# Designing a minibinder for a DUF3137 domain-containing protein

The target is a DUF3137 domain-containing protein from Hymenobacteraceae.

Target sequence: MDTIRRFSSNSEEELWRQLTLDIARDKNLTSYSAQLLLHDTEVFLDIDIDLGGGFEGGSSSTTFMAPVPTSVPLRFALHEQNWMSEIGKFFGMGDAQLNLPDLDDAFVIKANDPQALAALLSDAKVRETLLEHSNCELKLSVDHDEPDATPFLTFSKDDAILDMVKLQDVYRMVLTLVQKLSPPVTSTTGFDKL

Starting binder sequence: SSFVEKVKNSSGLSEEQKKIVDALFELYEENKGNLPSLEKAQEAKKLMKENGFSAPIAFFMVVYASVRMKPGVNPEVFLEKLVDLVKSQ

All structures and binding changes here are predicted by a computational model, not measured.

## The target's N-terminus and the face of its sheet

Candidate 1. Binder Leu38, in helix 3, packs against target Asp2, Thr3 and Ile4 and shares a backbone hydrogen bond with Asp2. Binder Val73, in a loop, has no stable contact. Could Leu38Glu/Val73Glu weaken the interaction with the target?

Result: Unlikely; it is predicted to strengthen it greatly, and this candidate becomes the running best. Glu38 keeps the backbone bond and the Ile4 contact and adds a salt bridge to target Arg5. Nearby, binder Gln42 gains a hydrogen bond to target Ser33, while binder Lys45 loses its bond to target Ser31. Glu73 finds no partner, so position 38 is the likelier source of the gain, although the mutations are not tested apart.

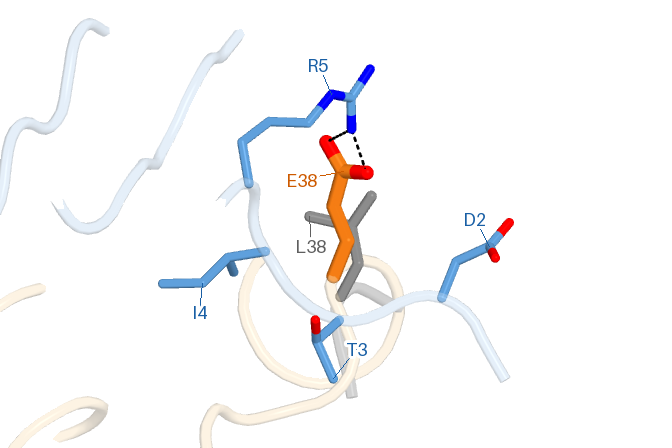
Leu38Glu beside target Asp2, Thr3, Ile4 and Arg5, with the old side chain gray, the new one orange and the target's residues blue. In every panel, a dashed line is a polar contact in that particular model; some don't hold up in repeat predictions, and the text doesn't count them.

Candidate 2. Binder Phe59, in helix 4, lies against target strand residues Phe44, Leu45, Asp46 and Met65. Binder Ile57 only grazes target Glu86 and Lys89, as binder Leu85 does target Asp143 and His144. What happens to affinity when Ile57Ala/Phe59Tyr/Leu85Ile is introduced?

Result: Predicted affinity falls sharply, and the binder can no longer be placed reliably. Burying a tyrosine hydroxyl against a largely nonpolar patch may be costly, but either companion mutation could also disturb the binder's own packing.

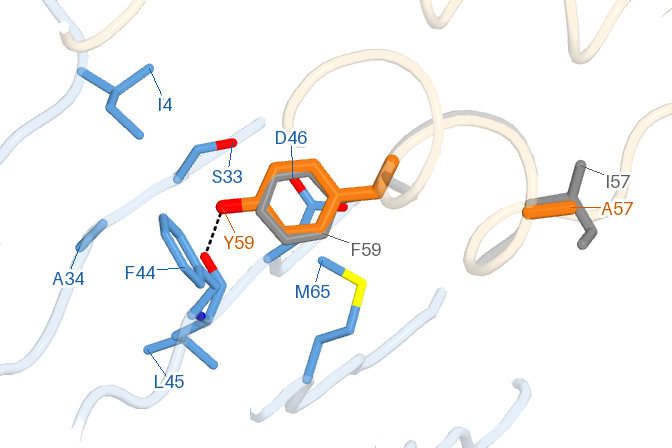
Phe59Tyr and Ile57Ala, with target residues including Phe44, Leu45, Asp46 and Met65.

Candidate 3. Binder Leu35, in a loop, contacts target Thr3, Ile4, Arg6 and Gln35. Binder Gln42, in helix 3, hydrogen-bonds to target Ser31 and Ser33. Does the Leu35Pro/Gln42Glu variant bind less or more avidly than the running best?

Result: Far less avidly, by prediction, with no dependable bound arrangement. Proline lacks leucine's reach, while glutamate loses the amide's hydrogen-bond donor and brings negative charge toward an acidic sheet. Either could be responsible.

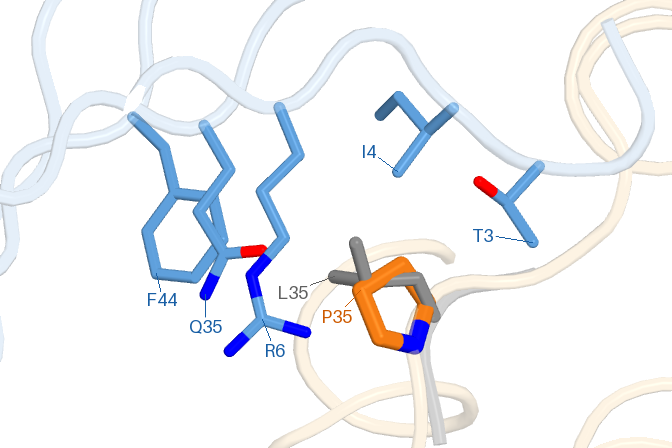
Leu35Pro with target Thr3, Ile4, Arg6, Gln35 and Phe44.

Candidate 4. Binder Pro36, in the same loop, rests on target Ile4 and pairs with it through a backbone hydrogen bond. Binder Lys81, in helix 5, forms a salt bridge with target Glu146. Does binding survive Pro36Ser/Lys81Gln intact?

Result: No, modelled binding weakens greatly, and the complex becomes uncertain. Serine may loosen a loop that proline holds ready for pairing, and neutral glutamine cannot form the salt bridge. Their effects cannot be separated here.

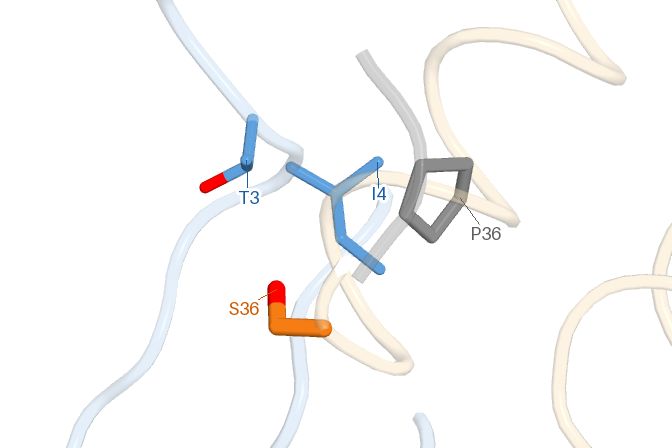
Pro36Ser near target Thr3 and Ile4, with the variant overlaid on the earlier design's pose.

Candidate 5. Binder Leu35 spans target Thr3, Ile4, Arg6 and Gln35, whereas binder Ile57, in helix 4, only brushes the target. Could Leu35Pro/Ile57Leu weaken the interaction?

Result: Yes, it is predicted to weaken it. Pro35 retains only the Thr3 contact, and Leu57 has no lasting partner. New packing of binder Glu38 on target Thr3 and binder Ala41 on target Ile4 does not compensate. Both candidates containing Pro35 lose ground, which suggests that leucine's reach matters, though neither isolates it.

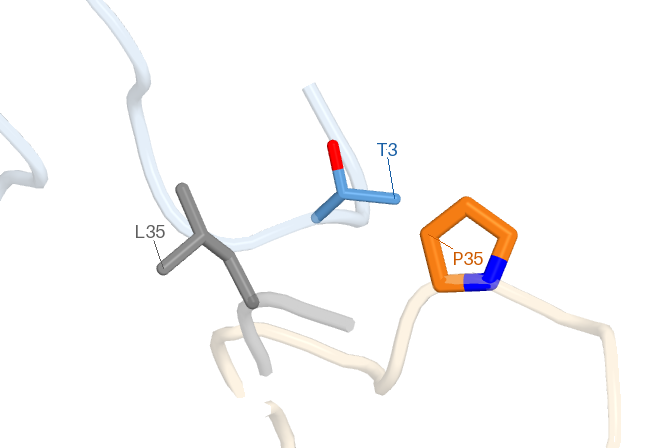
Leu35Pro beside target Thr3, with the old binder overlaid on the new pose.

Candidate 6. Binder Glu38 bonds to the backbone of target Asp2, leans on Ile4 and pairs with Arg5. What happens to affinity when Glu38Asp is introduced?

Result: Computed affinity drops steeply, leaving no trustworthy pose. The charge is unchanged, so charge alone is not enough. Aspartate, shorter by a methylene, may reach target Arg5 poorly while being too polar to pack on Ile4 as leucine does. It is also less favorable in a helix.

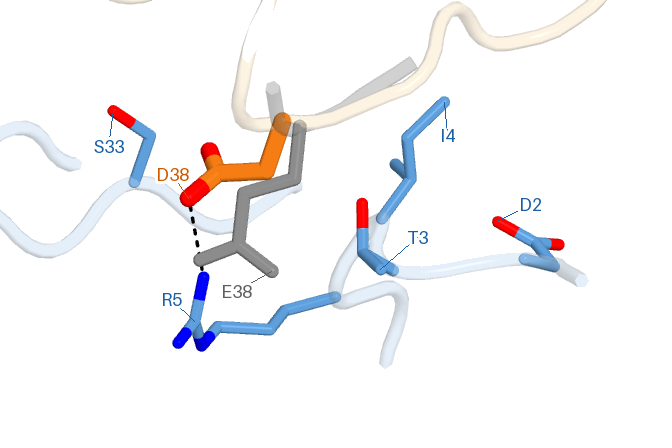
Glu38Asp with target Asp2, Thr3, Ile4, Arg5 and Ser33.

## The nonpolar patch and its acidic neighbors

Candidate 7. Binder Phe59 covers target Phe44, Leu45, Asp46 and Met65. Does the Phe59Gln variant bind less or more avidly than the running best?

Result: Much less avidly, according to the model, which cannot settle on a complex. This lone mutation shows that the position matters. A flexible, polar amide probably cannot replace a broad nonpolar ring against target Phe44 and Met65.

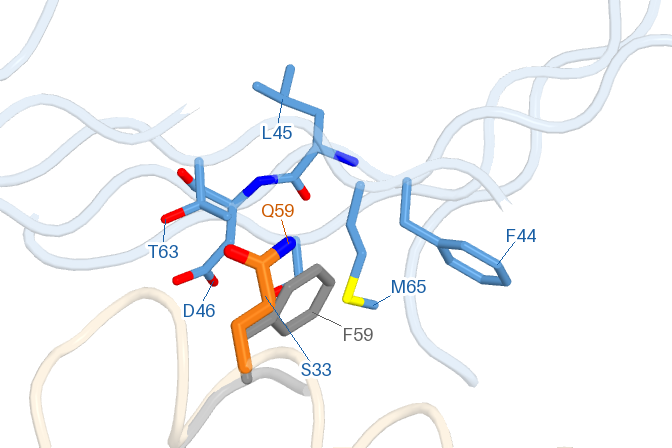
Phe59Gln overlaid on the earlier design's pose, with target residues including Phe44, Asp46 and Met65.

Candidate 8. Binder Pro36 sits on target Ile4, and binder Lys45, in helix 3, forms salt bridges with target Asp46 and Asp48. Binder Asp84, in helix 5, skims target His144. Does binding survive Pro36Met/Lys45Asn/Asp84Ser intact?

Result: No, it is predicted to weaken severely, and no reliable contacts emerge. Short, neutral asparagine cannot offset the target's aspartates as lysine does, which is a plausible cause. Losing proline's restraint on the loop is another, and Asp84Ser cannot be excluded.

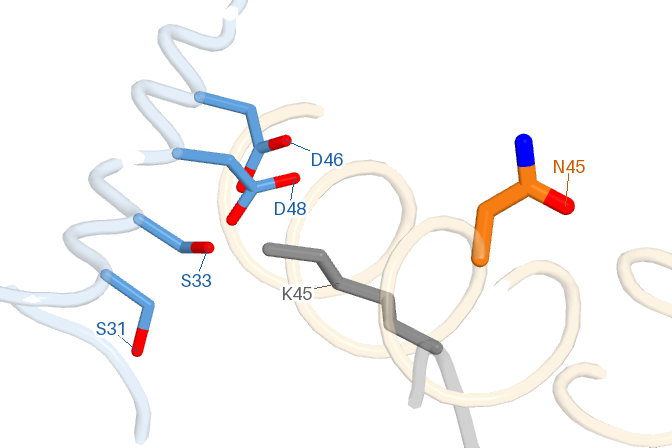
Lys45Asn overlaid on the earlier design's pose, with target Ser31, Ser33, Asp46 and Asp48.

Candidate 9. The ring of binder Phe59 lies on the patch around target Phe44 and Met65. Could Phe59Ile weaken the interaction?

Result: Yes, it is expected to weaken it greatly, and the binder's placement becomes unclear. Isoleucine is hydrophobic, so that property alone does not suffice. Together with Phe59Gln, this suggests that the patch needs the length and flat shape of the ring.

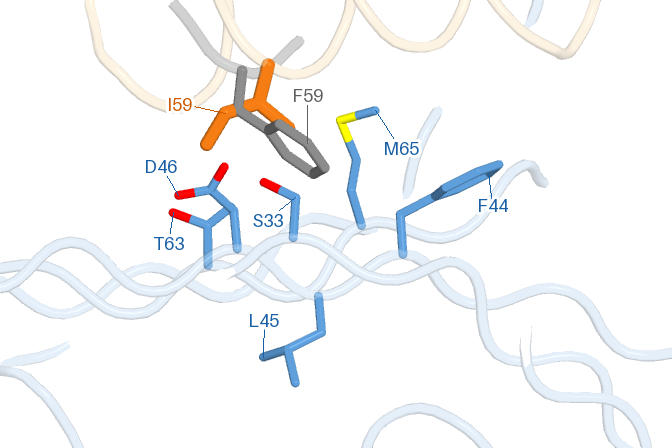
Phe59Ile with target residues including Phe44, Leu45, Asp46 and Met65.

## The binder's loops and helix 4

Candidate 10. Binder Lys32 lies in the loop leading to helix 3 and has no persistent contact with the target. What happens to affinity when Lys32Pro is introduced?

Result: Predicted affinity rises, and Lys32Pro joins the running best. Pro32 also stays off the target, but contacts shift elsewhere. Binder Phe59 reaches target Ser33, binder Val67 meets target Phe152, and binder Arg68 forms a salt bridge with target Asp143. Binder Leu35 loses target Thr3, and binder Val63 loses target Met65. No direct contact explains the gain; proline may stiffen the loop and adjust how the binder sits.

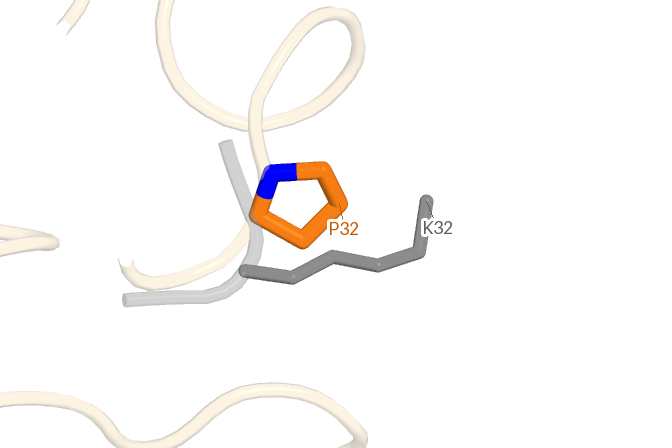
Lys32Pro, with no target residue close enough to be drawn.

Candidate 11. Binder Phe53 is a loop residue without a regular target partner, while binder Phe59 now contacts target Ser33 as well as Phe44, Leu45, Asp46 and Met65. Does the Phe53Arg/Phe59Met variant bind less or more avidly than the running best?

Result: Far less avidly in the prediction, which yields no convincing pose. Flexible methionine may be another poor substitute for the ring. Alternatively, Phe53 may support the binder's fold in a way that charged arginine cannot.

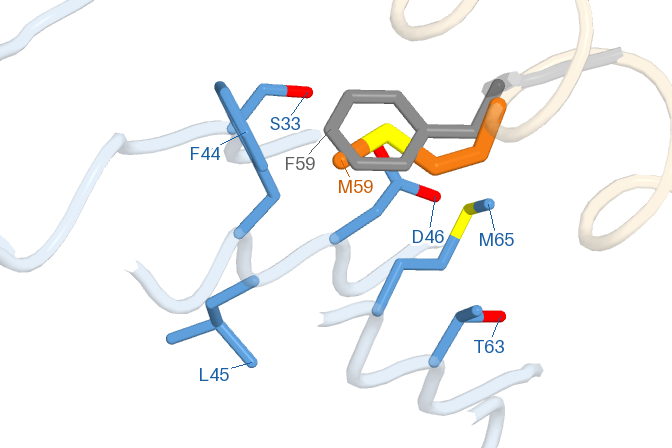
Phe59Met with target residues including Ser33, Phe44, Asp46 and Met65.

Candidate 12. Binder Gln42 touches target Ser31 and hydrogen-bonds to Ser33, binder Lys45 pairs with target Asp46 and Asp48, and binder Phe59 covers the adjacent nonpolar patch. Does binding survive Gln42Ile/Lys45Asn/Phe59Tyr intact?

Result: No, computed binding weakens drastically, with no well-defined complex. The mutations remove a hydrogen-bonding group, remove a positive charge and add a hydroxyl to the ring. Lys45Asn and Phe59Tyr each appear in an earlier large loss, but always with other mutations, so the blame cannot be assigned.

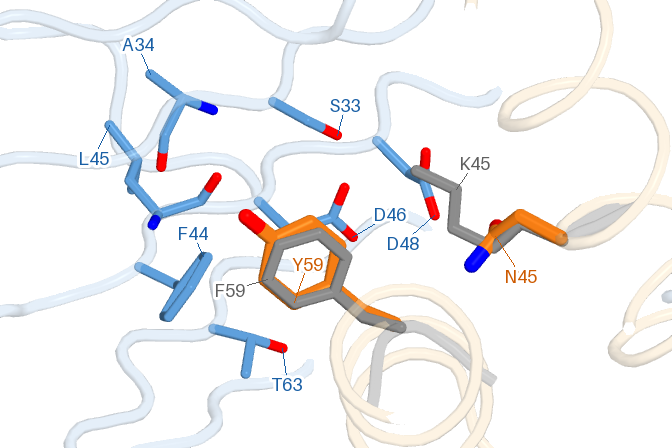
Phe59Tyr and Lys45Asn overlaid on the earlier design's pose, with target residues including Phe44, Asp46 and Asp48.

Candidate 13. Binder Glu29, in helix 2, and Asn34, in the following loop, make no sustained target contact. Binder Ala55, early in helix 4, just reaches target Ser61 and Thr63. Could Glu29Lys/Asn34Gly/Ala55Pro weaken the interaction?

Result: Unlikely; it is predicted to strengthen it, and all three mutations enter the running best. Pro55 packs against target Ser61. Binder Leu35 regains target Thr3, binder Arg68 hydrogen-bonds to target Thr150, and binder Lys81 packs against target Glu146, while binder Leu85 loses target Asp143. Proline suits the first turn of a helix and may fill space that alanine leaves open, but the other mutations could contribute indirectly.

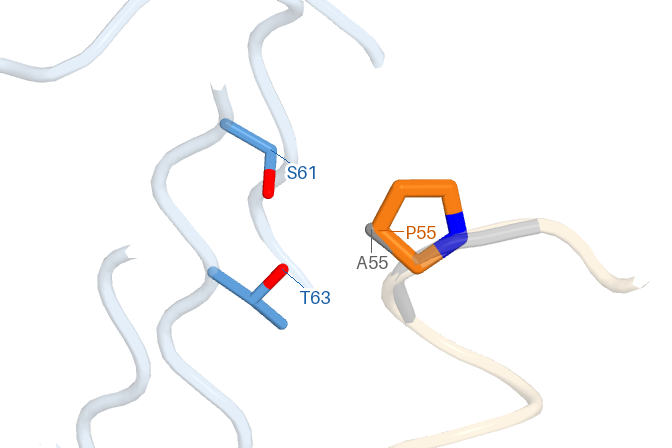
Ala55Pro beside target Ser61 and Thr63.

## Helix 3 and the target's serines

Candidate 14. Binder Glu38 holds its backbone bond to target Asp2, its packing on Ile4 and its salt bridge with Arg5. What happens to affinity when Glu38Tyr is introduced?

Result: Predicted affinity holds about steady, and the running best keeps Glu38. Tyr38 gives up the salt bridge but retains the Asp2 bond, packs against target Thr3, Ile4 and Ser33, and hydrogen-bonds to the backbone of target Ser31. Binder Ala41 gains target Ile4, while binder Leu35 loses target Thr3 and Arg6 and binder Ser37 loses target Met1. The gains appear to balance the losses, so the Arg5 salt bridge seems replaceable.

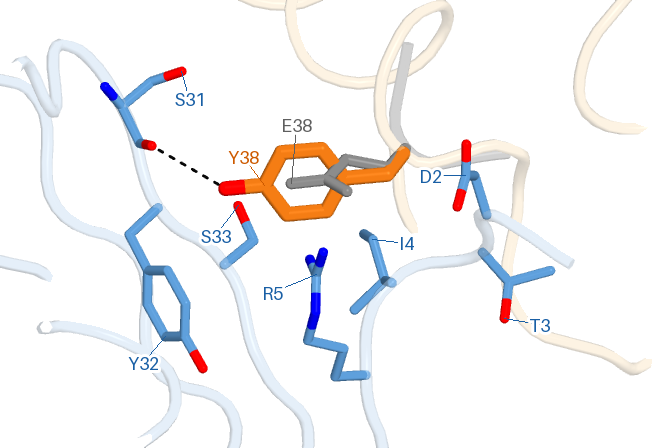
Glu38Tyr with target residues including Thr3, Ile4, Arg5, Ser31 and Ser33.

Candidate 15. Binder Gln42 hydrogen-bonds to target Ser31 and Ser33 and also packs against Ser31. Does the Gln42Ser variant bind less or more avidly than the running best?

Result: Less avidly, the model predicts. Ser42 makes only glancing contact with target Ser31. Binder Lys45 picks up hydrogen bonds to those target serines, and binder Lys81 loses its packing on target Glu146. Serine is polar but is probably too short to span the gap that glutamine crosses.

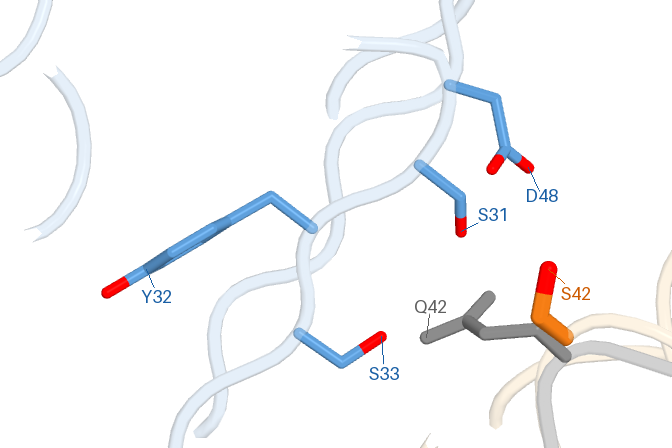
Gln42Ser with target Ser31, Tyr32, Ser33 and Asp48.

## The interface as a whole

The overall best is candidate 13, which carries Glu29Lys/Lys32Pro/Asn34Gly/Leu38Glu/Ala55Pro/Val73Glu. It is predicted to bind far better than the starting design, through a confidently modelled interface.

Final binder sequence: SSFVEKVKNSSGLSEEQKKIVDALFELYKENPGGLPSEEKAQEAKKLMKENGFSPPIAFFMVVYASVRMKPGENPEVFLEKLVDLVKSQ

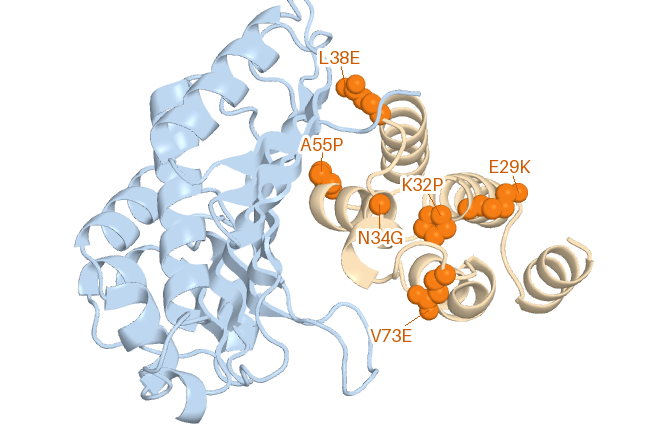
The final complex, with the target pale blue, the binder pale orange and the side chains that differ from the start shown as orange spheres.

On the target's sheet, the predictions favor phenylalanine at binder position 59, with binder Phe60, Val63 and Val67 extending the nonpolar cover over target Phe44, Met65 and Phe152. Around that patch they favor long polar side chains: binder Gln42 for target Ser31 and Ser33, binder Lys45 and Lys49 for the acidic area at target Asp46 and Asp48, and binder Arg68 and Lys81 for target Asp143 and Glu146, respectively. Among these, only positions 42 and 59 are tested alone.

At the target's N-terminus, the predictions favor backbone pairing through binder positions 36 and 38, with leucine at 35, proline at 36, and glutamate or tyrosine at 38. Proline also helps at binder position 32 and may help at 55.

In the binder, the predictions argue against aspartate at 38, serine at 42, and glutamine or isoleucine at 59. With less certainty, because the mutations come in groups, they also disfavor proline at 35, tyrosine or methionine at 59, and the loss of Pro36 or Lys45.